# Study Guide: Reading a Minibinder Interface

The target is an MmcQ/YjbR family DNA-binding protein from Planctomycetota, possibly one domain of it. The binder is an 82-residue helical minibinder. Structures and effects on binding alike are computed here, never measured in an experiment.

Target sequence: MVRRLALAFPEAVESSHFDVADFRVRKKIFATIHPTGKSGALLRLGADQTSTLADSDPDTFKSAGGGVALIVQFARVGKAHYAHLIEQAWRAIAPKKALAARDARRGKT

Starting design: MSPLEFLKKELEEILEKIDNPKKRKKYLKKFEEISKLPPKEFEKKFEKEIFKKIKKNYPEVALDIEDLSIMIDQYVIFKLNQ

Co-folded model of the target and the binder:
């Protein structure tokens, strides 16, 4: 599920760190799969969004990666909300050309 | 390659981008020292003594050190679930 959503974005590629799958744009991580798969995915949202979400619902969202990434619990978040957060993580890193390509696709559908 | 060896190699590559050989040696030595600590203490000291200082003093590698911080968080989760 996370893999399919992450790889749908322009210029997104799958990579790994010590056998843990991650997803990158511009060679920078925007999402990873949780190593155990039980608690959810890590999303690189940046410090402001991470702190806001982690403070608002700490049972669902936990701060990670020095405060720039958010761990999201799969069981506590609906698929649409989760898909939105993955896109926000990708948008925080993606180059302008990729953002424009994504926005053009959404306009066509 | 072990996860700690992977993480050390990632830090070495980041530090090669910093134009300060003495600081590169200092941060690498600090990483080796703290990597021997229990995972939670390792993460806390990395954030305080390496992550925050590099982001403040070398913004040209800020995104790179954030990648490493994410990987260290994943390493800690990995160790705590063994």
């Amino acid at each position: 599920m996370v893999r399919r959503l992450a790889l749908a974005f322009p210029e997104a590629v799958e990579s790994s760190h010590f056998d843990v799958a991650d997803f990158r744009v511009r060679k920078k991580i925007f999402a990873t799969i949780h190593p155990t798969g039980k608690s959810g995915a890590l999303l690189r949202l940046g410090a402001d969004q991470t702190s806001t979400l982690a403070d608002s619902d700490p049972d669902t969202f936990k701060s990670a990666g020095g405060g720039v990434a958010l761990i999201v619990q799969f069981a506590r978040v609906g698929k649409a909300h989760y898909a939105h957060l993955i896109e926000q993580a990708w948008r925080a890193i993606a180059p302008k050309k990729a953002l424009a390509a994504r926005d053009a696709r959404r306009g066509k559908t | 390659m072990s996860p700690l060896e992977f993480l050390k190699k990632e830090l070495e590559e980041i530090l090669e981008k910093i134009d300060n050989p003495k600081k590169r040696k200092k941060y690498l030595k600090k990483f080796e020292e703290i990597s021997k600590l229990p995972p939670k203490e390792f993460e806390k000291k990395f954030e305080k003594e390496i992550f925050k200082k590099i982001k403040k003093n070398y913004p040209e590698v800020a995104l790179d050190i954030e990648d490493l911080s994410i990987m260290i968080d994943q390493y800690v989760i990995f160790k705590l679930n063994q």

In the starting model, the binder's helix 4 does most of the work. Its Leu63, Asp64, Glu66 and Asp67 lie near target Lys28 and Arg44, Ser69 meets the loop at target Gly65 and Gly66, and Ile70 and Met71 pack on nonpolar and aromatic surface that includes target Ile29. Further along, Gln74, Tyr75, Ile77 and Asn81 reach target residues from His17 to Thr36. Helix 1 adds Pro3, Phe6 and Leu7 against target Phe18, and helix 3 places Phe51 on target Gly66.

Each mutant below is compared with the working design, meaning the best one so far.

## 1. Mutant E66D/Y75V

**Problem:** Both swaps are in helix 4. Is E66D/Y75V a neutral change as far as binding goes?

**Solution:** No, it's predicted to be detrimental. Asp66 keeps the salt bridge with target Arg44 and the packing on target Val68. Val75, however, only grazes target Phe18, where Tyr75 packs. Losing an aromatic ring there may explain the drop, though the swaps are not tested apart. The starting design remains the working design.

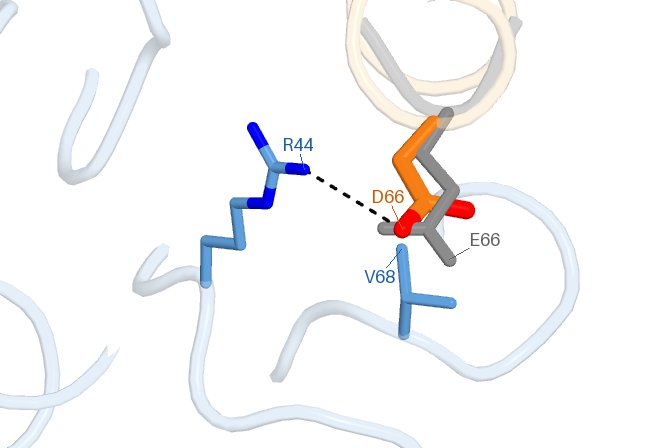
Close-up of E66D, with the old side chain in gray, the new one in orange and target residues Arg44 and Val68 in blue. Each close-up shows one of several predicted models, with close polar atoms joined by dashes; the text goes by what most predictions agree on, which may be fewer bonds.

## 2. Mutant L63E/D73P

**Problem:** Two more helix 4 positions change. What's L63E/D73P likely to do to binding?

**Solution:** Likely nothing, by prediction. Glu63 gives up Leu63's packing on target Lys28 but gains a salt bridge with target Arg26, and its backbone still hydrogen-bonds to target Arg44. Pro73 packs on target Leu42 instead of target Ala64, while the binder's Ile70 loses its contact with target Ala69. The gains and losses plausibly offset each other. The working design is unchanged.

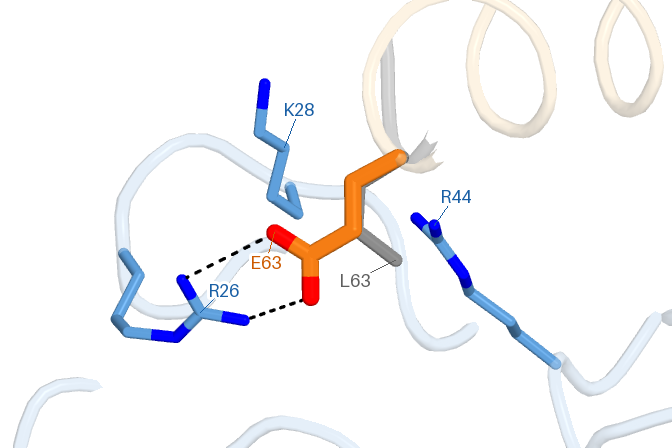
Close-up of L63E, with target residues Arg26, Lys28 and Arg44.

## 3. Mutant D73A/Q74M

**Problem:** Hypothetically, would D73A/Q74M, a pair of neighbors in helix 4, make this binder worse at binding the target or better?

**Solution:** Neither better nor worse, the model expects. Ala73 makes only slight contact with target Ala64 and Gly65. Met74 loses Gln74's hydrogen bond to target Thr32 and its packing on target Phe18, but keeps target His17 and adds target Val20 and His34. New nonpolar contact may be making up for lost polar contact. Neither swap is carried forward.

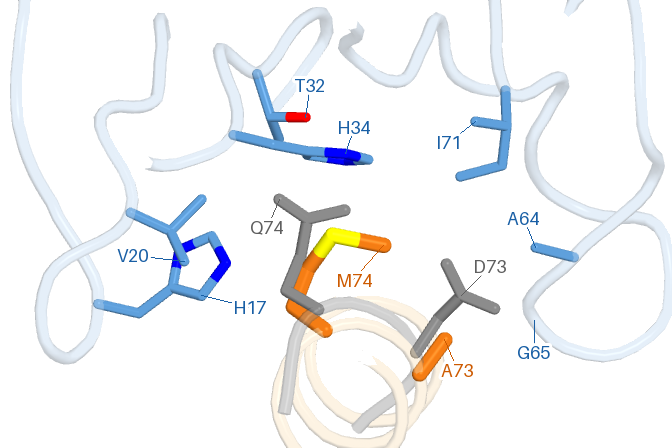
Close-up of Q74M and D73A, with target residues including His17, Val20, Thr32, His34 and Ala64.

## 4. Mutant D73A/F78M

**Problem:** Position 73 changes again, now with position 78 near the end of helix 4. Is the D73A/F78M variant going to bind the target worse?

**Solution:** No, better, according to the prediction. Met78 packs on target Phe18 and Pro35, whereas Phe78 hardly meets target Pro35. Ala73 itself still makes little contact. Elsewhere, the binder's Glu47 gains a hydrogen bond to the backbone of target Gly66, and Gln74 gains one to the backbone of target Ile33. The added nonpolar packing at 78 is a reasonable part of the explanation, but the pair shares the credit. Both swaps enter the working design.

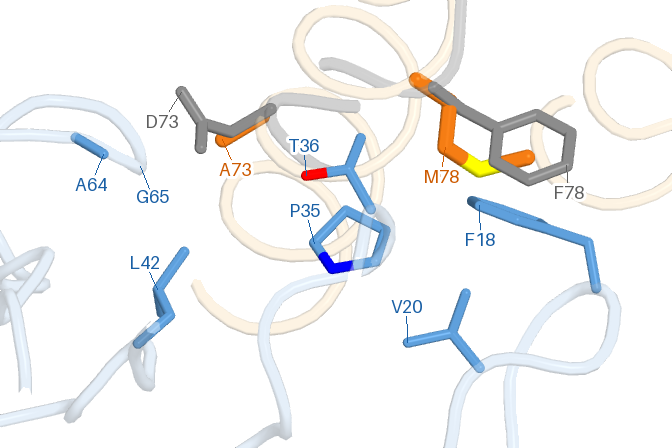
Close-up of F78M and D73A, with target residues including Phe18, Pro35, Leu42 and Ala64.

## 5. Mutant L63N/I77E

**Problem:** Both ends of the helix 4 contact surface change. Is L63N/I77E a neutral change as far as binding goes?

**Solution:** No, it's detrimental, and the predicted loss is large. Asn63 still packs on target Lys28, but the backbone hydrogen bond to target Arg44 is gone. Ile77 packs on target His34 and Pro35; Glu77 leaves both and packs on target Ile71. A charged side chain against nonpolar Ile71 is probably a poor match. The working design keeps Leu63 and Ile77.

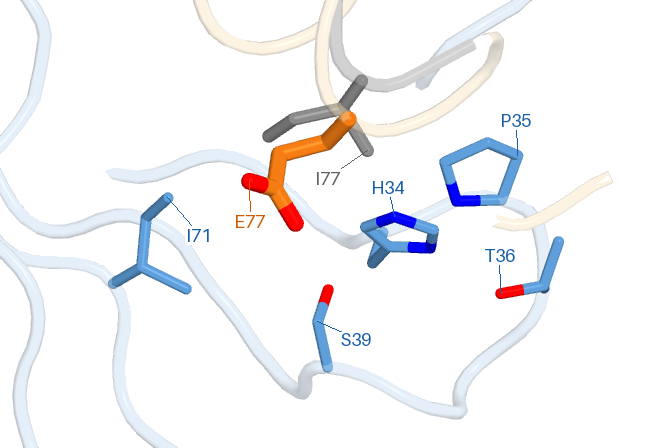
Close-up of I77E, with target residues His34, Pro35, Thr36, Ser39 and Ile71.

## 6. Mutant F6Q/D67R

**Problem:** One swap is in helix 1, the other in helix 4. What's F6Q/D67R likely to do to binding?

**Solution:** Likely diminish it, and by a wide margin in the prediction. In the working design, Phe6 packs on target His17 and Phe18. Asp67 packs on target Lys28 and Ile29, hydrogen-bonds to the backbone of Ile29 and forms a salt bridge with target Arg44. The mutant's placement is too uncertain to read new contacts. Still, D67R puts positive charge where the target is already positive, a likely source of repulsion. Neither swap is kept.

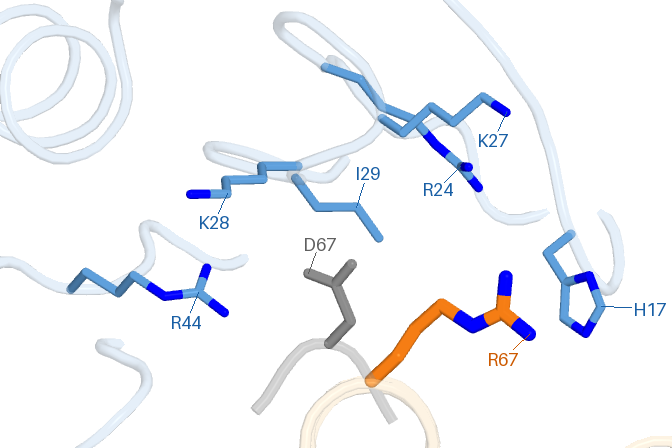
Close-up of D67R, with target residues including Lys27, Lys28, Ile29 and Arg44.

## 7. Mutant L11F/L63E

**Problem:** L63E returns, this time with a helix 1 swap. Hypothetically, would L11F/L63E make this binder worse at binding the target or better?

**Solution:** Better, the model predicts. Glu63 forms a salt bridge with target Arg26, still packs on target Lys28 and keeps the backbone hydrogen bond to target Arg44. An acid suits this basic patch. Position 11 has no steady target contact before or after, so the contacts don't show what Phe11 contributes. Both swaps join the working design.

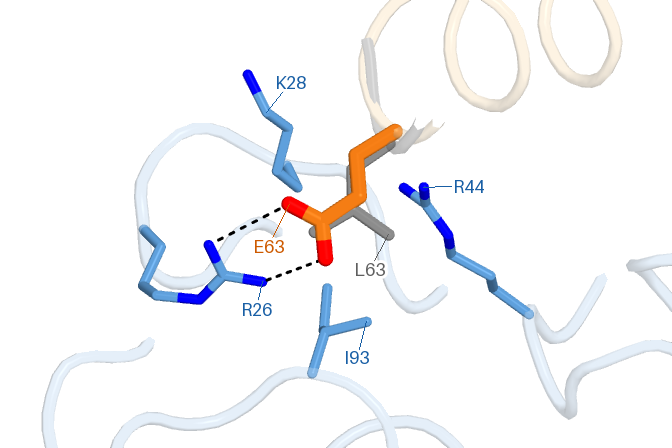
Close-up of L63E, with target residues Arg26, Lys28, Arg44 and Ile93.

## 8. Mutant P3G/F51I

**Problem:** These swaps are in helix 1 and helix 3. Is the P3G/F51I variant going to bind the target worse?

**Solution:** Yes, far worse by prediction. Gly3 scarcely meets target Phe18, on which Pro3 packs. Ile51 has no steady target contact, whereas Phe51 packs on target Gly66. The binder's Gln74 also loses its packing on target Phe18. Smaller side chains probably leave both sites underfilled. The working design stays as it is.

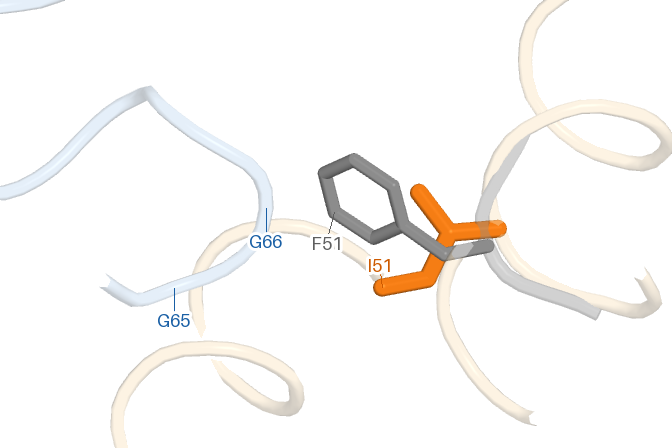
Close-up of F51I, with target residues Gly65 and Gly66.

## 9. Mutant F6Y/M78L

**Problem:** Two residues that pack on target Phe18 change, one in helix 1 and one in helix 4. Is F6Y/M78L a neutral change as far as binding goes?

**Solution:** No, it's beneficial in the model. Tyr6 keeps Phe6's packing on target His17 and Phe18 and adds a hydrogen bond to the backbone of target Ser16. Leu78 packs on target Phe18 and Pro35, just as Met78 does. The extra polar contact, made without losing the aromatic ring, may help, though the two swaps arrive together. Both are carried forward.

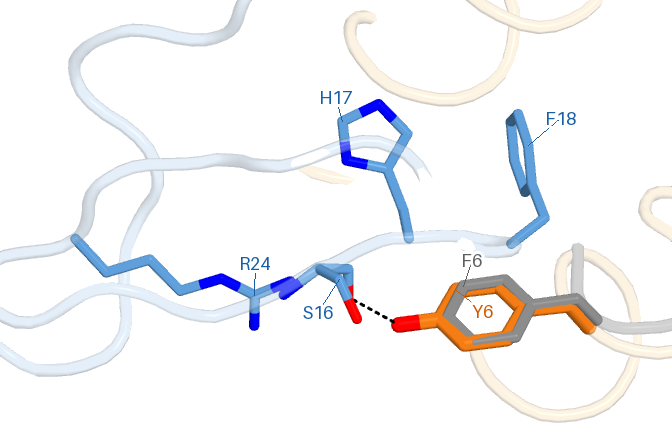
Close-up of F6Y, with target residues Ser16, His17, Phe18 and Arg24.

## 10. Mutant I70L/M71D

**Problem:** Neighboring nonpolar residues in helix 4 change. What's I70L/M71D likely to do to binding?

**Solution:** Likely diminish it, with a large predicted loss. Leu70 keeps target Ile29, Arg44 and Ala69 but loses target Leu42 and Val68. Asp71 still packs on target His17 but no longer on target Ile29. A short, charged side chain is a poor substitute for Met71 beside Ile29. The hydrogen bonds from Tyr6 and Glu47 to the target backbone vanish too. The working design retains Ile70 and Met71.

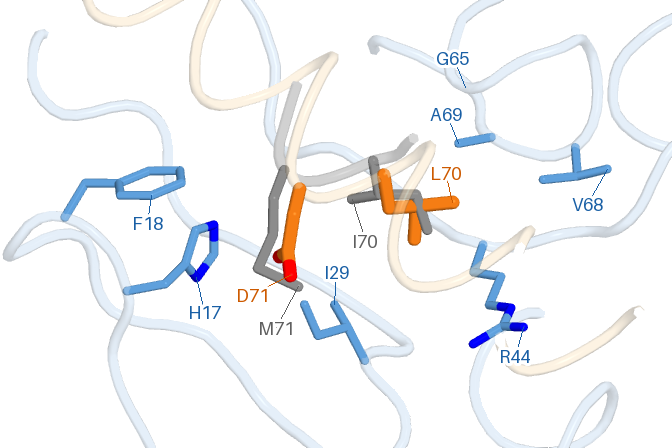
Close-up of I70L and M71D, with target residues including His17, Ile29, Arg44, Val68 and Ala69.

## 11. Mutant E47M/F51A

**Problem:** Both swaps are in helix 3, near the target's glycine loop. Hypothetically, would E47M/F51A make this binder worse at binding the target or better?

**Solution:** Worse, and the predicted drop is large. Met47 packs on target Gly65 and Gly66 but cannot replace Glu47's side-chain hydrogen bond to the backbone of Gly66. Ala51 is too small to keep Phe51's packing there. In helix 4, Ser69 also loses its hydrogen bond to the backbone of target Gly65. Neither swap is kept.

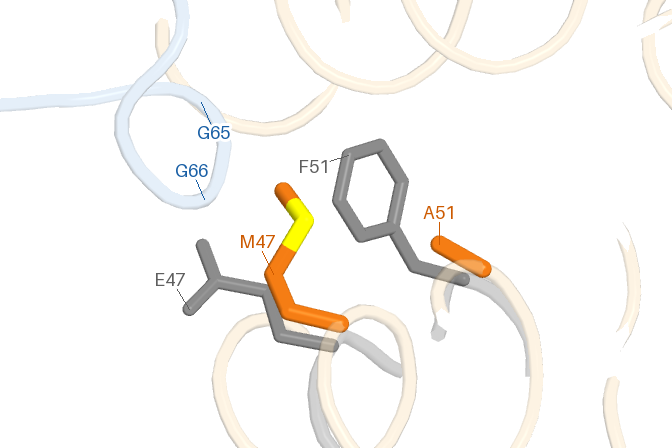
Close-up of E47M and F51A, with target residues Gly65 and Gly66.

## 12. Mutant Y6F/Q74M

**Problem:** Position 6 goes back to Phe, and Q74M reappears. Is the Y6F/Q74M variant going to bind the target worse?

**Solution:** Yes, far worse in the prediction. Phe6 still packs on target His17 and Phe18 but lacks the hydrogen bond to the backbone of target Ser16. Gln74 now hydrogen-bonds to target His17, Thr32 and the backbone of Ile33; Met74 makes none of these bonds, though it packs on target His17, Val20 and His34. Lost polar contacts are the likely cause. Tyr6 and Gln74 stay.

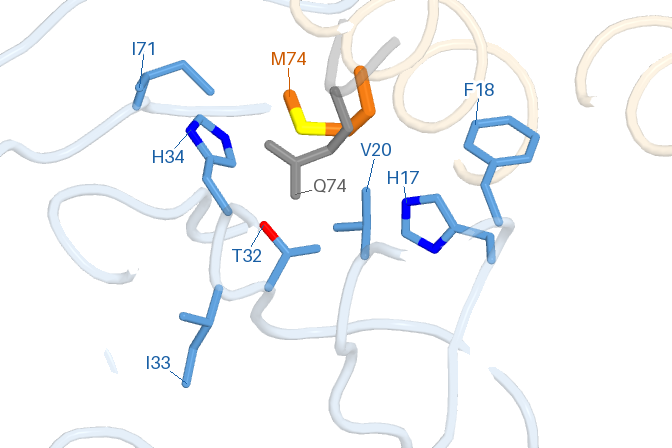
Close-up of Q74M, with target residues including His17, Val20, Thr32, Ile33 and His34.

## 13. Mutant D64Y/S69P

**Problem:** Two polar helix 4 residues change. Is D64Y/S69P a neutral change as far as binding goes?

**Solution:** No, it's detrimental, with a large predicted loss. Tyr64 has no steady target contact, so Asp64's salt bridge with target Lys28 disappears. Pro69 packs on target Gly65 and Val68 but loses Ser69's hydrogen bond to the backbone of Gly65. Glu63 moves its salt bridge from target Arg26 to Lys28, which evidently doesn't compensate. The working design is unchanged.

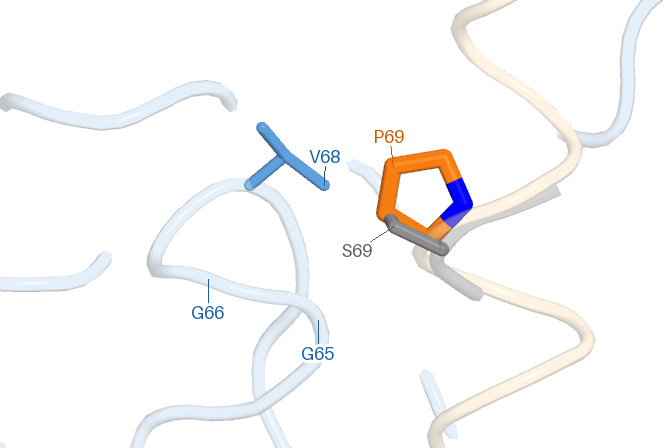
Close-up of S69P, with target residues Gly65, Gly66 and Val68.

## 14. Mutant M71E/N81D

**Problem:** Two acids enter helix 4. What's M71E/N81D likely to do to binding?

**Solution:** Likely diminish it, the model suggests. On paper the contacts grow: Glu71 still packs on target His17 and Ile29 and adds a salt bridge with target Arg24, while Asp81 gains a hydrogen bond to target Thr36 and a salt bridge with target Lys38. But Glu71 also sits close to target Asp22, a like charge that may count against it. The contacts alone don't settle the matter. Neither swap is kept.

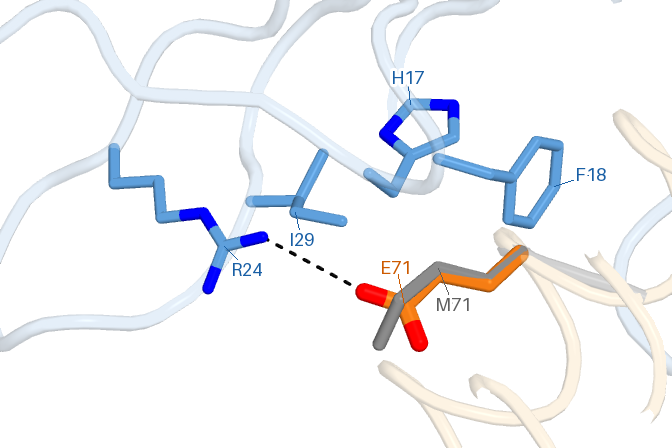
Close-up of M71E, with target residues His17, Phe18, Arg24 and Ile29.

## 15. Mutant Y6V/D67V

**Problem:** Valine replaces one residue in helix 1 and one in helix 4. Hypothetically, would Y6V/D67V make this binder worse at binding the target or better?

**Solution:** Worse, by a large predicted margin. Val6 packs only on target Phe18, losing target His17 and the hydrogen bond to Ser16's backbone. Val67 keeps just target Ile29, without Asp67's hydrogen bond or its salt bridge with target Arg44. The whole pose shifts, and the salt bridges from Glu63 and Asp64 go too. Valine offers neither charge nor an aromatic ring. Tyr6 and Asp67 remain.

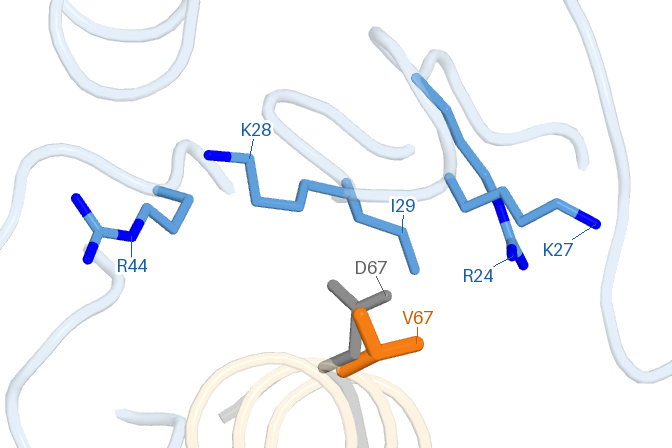
Close-up of D67V, with target residues Arg24, Lys27, Lys28, Ile29 and Arg44.

## 16. Mutant E47D/D67W

**Problem:** One acid is shortened in helix 3, and another is replaced in helix 4. Is the E47D/D67W variant going to bind the target worse?

**Solution:** Yes, far worse, the prediction says. The model can't place this mutant reliably, so its new contacts stay unknown. What's at stake is clearer: Glu47's hydrogen bond to the backbone of target Gly66, and Asp67's contacts with target Lys28, Ile29 and Arg44. Trp67 is bulky and uncharged, so it cannot restore the salt bridge. The working design keeps both acids.

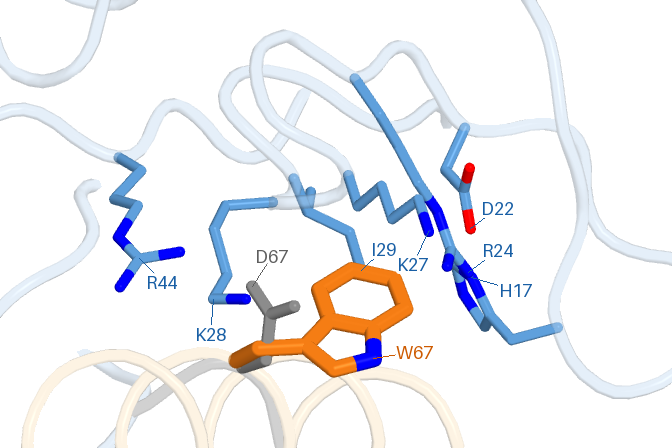
Close-up of D67W laid onto the earlier design's pose, with target residues including Lys28, Ile29 and Arg44.

## 17. Mutant E66I/I70L

**Problem:** I70L returns, paired with a swap one turn earlier in helix 4. Is E66I/I70L a neutral change as far as binding goes?

**Solution:** No, it's detrimental, and the predicted loss is large. Ile66 packs on target Arg44 but cannot form Glu66's salt bridge, and it loses target Val68. Leu70 keeps most of Ile70's contacts but also misses Val68. Glu63 shifts its salt bridge from target Arg26 to Arg44 and loses its backbone hydrogen bond. Removing a negative charge beside Arg44 is a likely contributor. Neither swap is kept.

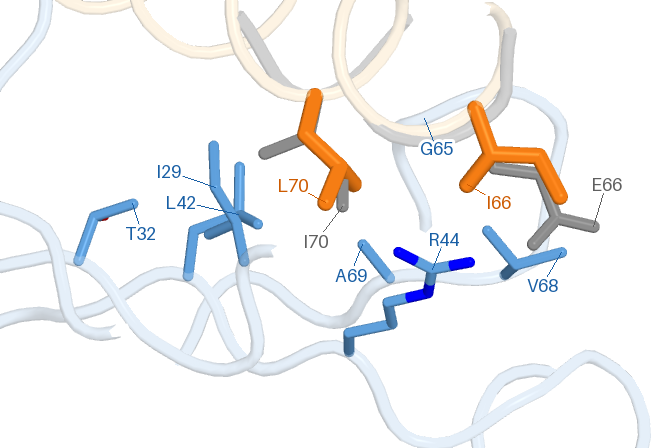
Close-up of I70L and E66I, with target residues including Ile29, Leu42, Arg44, Val68 and Ala69.

## The Final Design

The best design overall is the working design from mutant 9. It carries F6Y, L11F, L63E, D73A and F78L, and is predicted to bind far better than the starting design.

Final design: MSPLEYLKKEFEEILEKIDNPKKRKKYLKKFEEISKLPPKEFEKKFEKEIFKKIKKNYPEVAEDIEDLSIMIAQYVILKLNQ

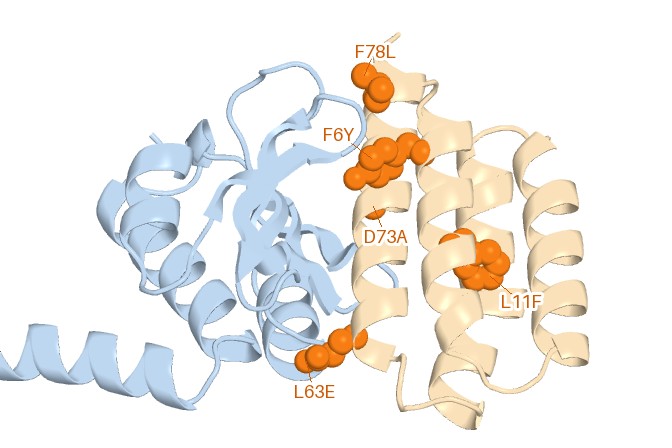
The whole final complex, with the target in pale blue, the binder in pale orange and the side chains that differ from the start as orange spheres.

## What This Target Wants from a Binder

The predictions favor acids facing the target's basic patch of Arg26, Lys28 and Arg44: Glu63, Asp64, Glu66 and Asp67. Position 67 looks strictest, since Arg, Val and Trp all come with large losses, though always beside a second swap.

Next to the patch, the predictions favor nonpolar Ile70 and Met71. Leu at 70 and acids at 71 appear only in losing mutants. Around target Phe18, they favor Pro3, Tyr75, an aromatic residue at 6, ideally Tyr, and Met or Leu at 78. Ile77 suits target His34 and Pro35.

At the glycine loop, Glu47 and Ser69 supply side-chain hydrogen bonds to the target's backbone, and Phe51 supplies bulk. Gln74 depends on context: Met is tolerated there early on, but accompanies a large loss once Gln74 has more hydrogen bonds to lose.

What to avoid, then, is positive or uncharged side chains at 67, acids at 71 or 77, and small residues at 3 or 51. Because every mutant pairs two swaps, these remain leanings about positions, not proof for any single swap.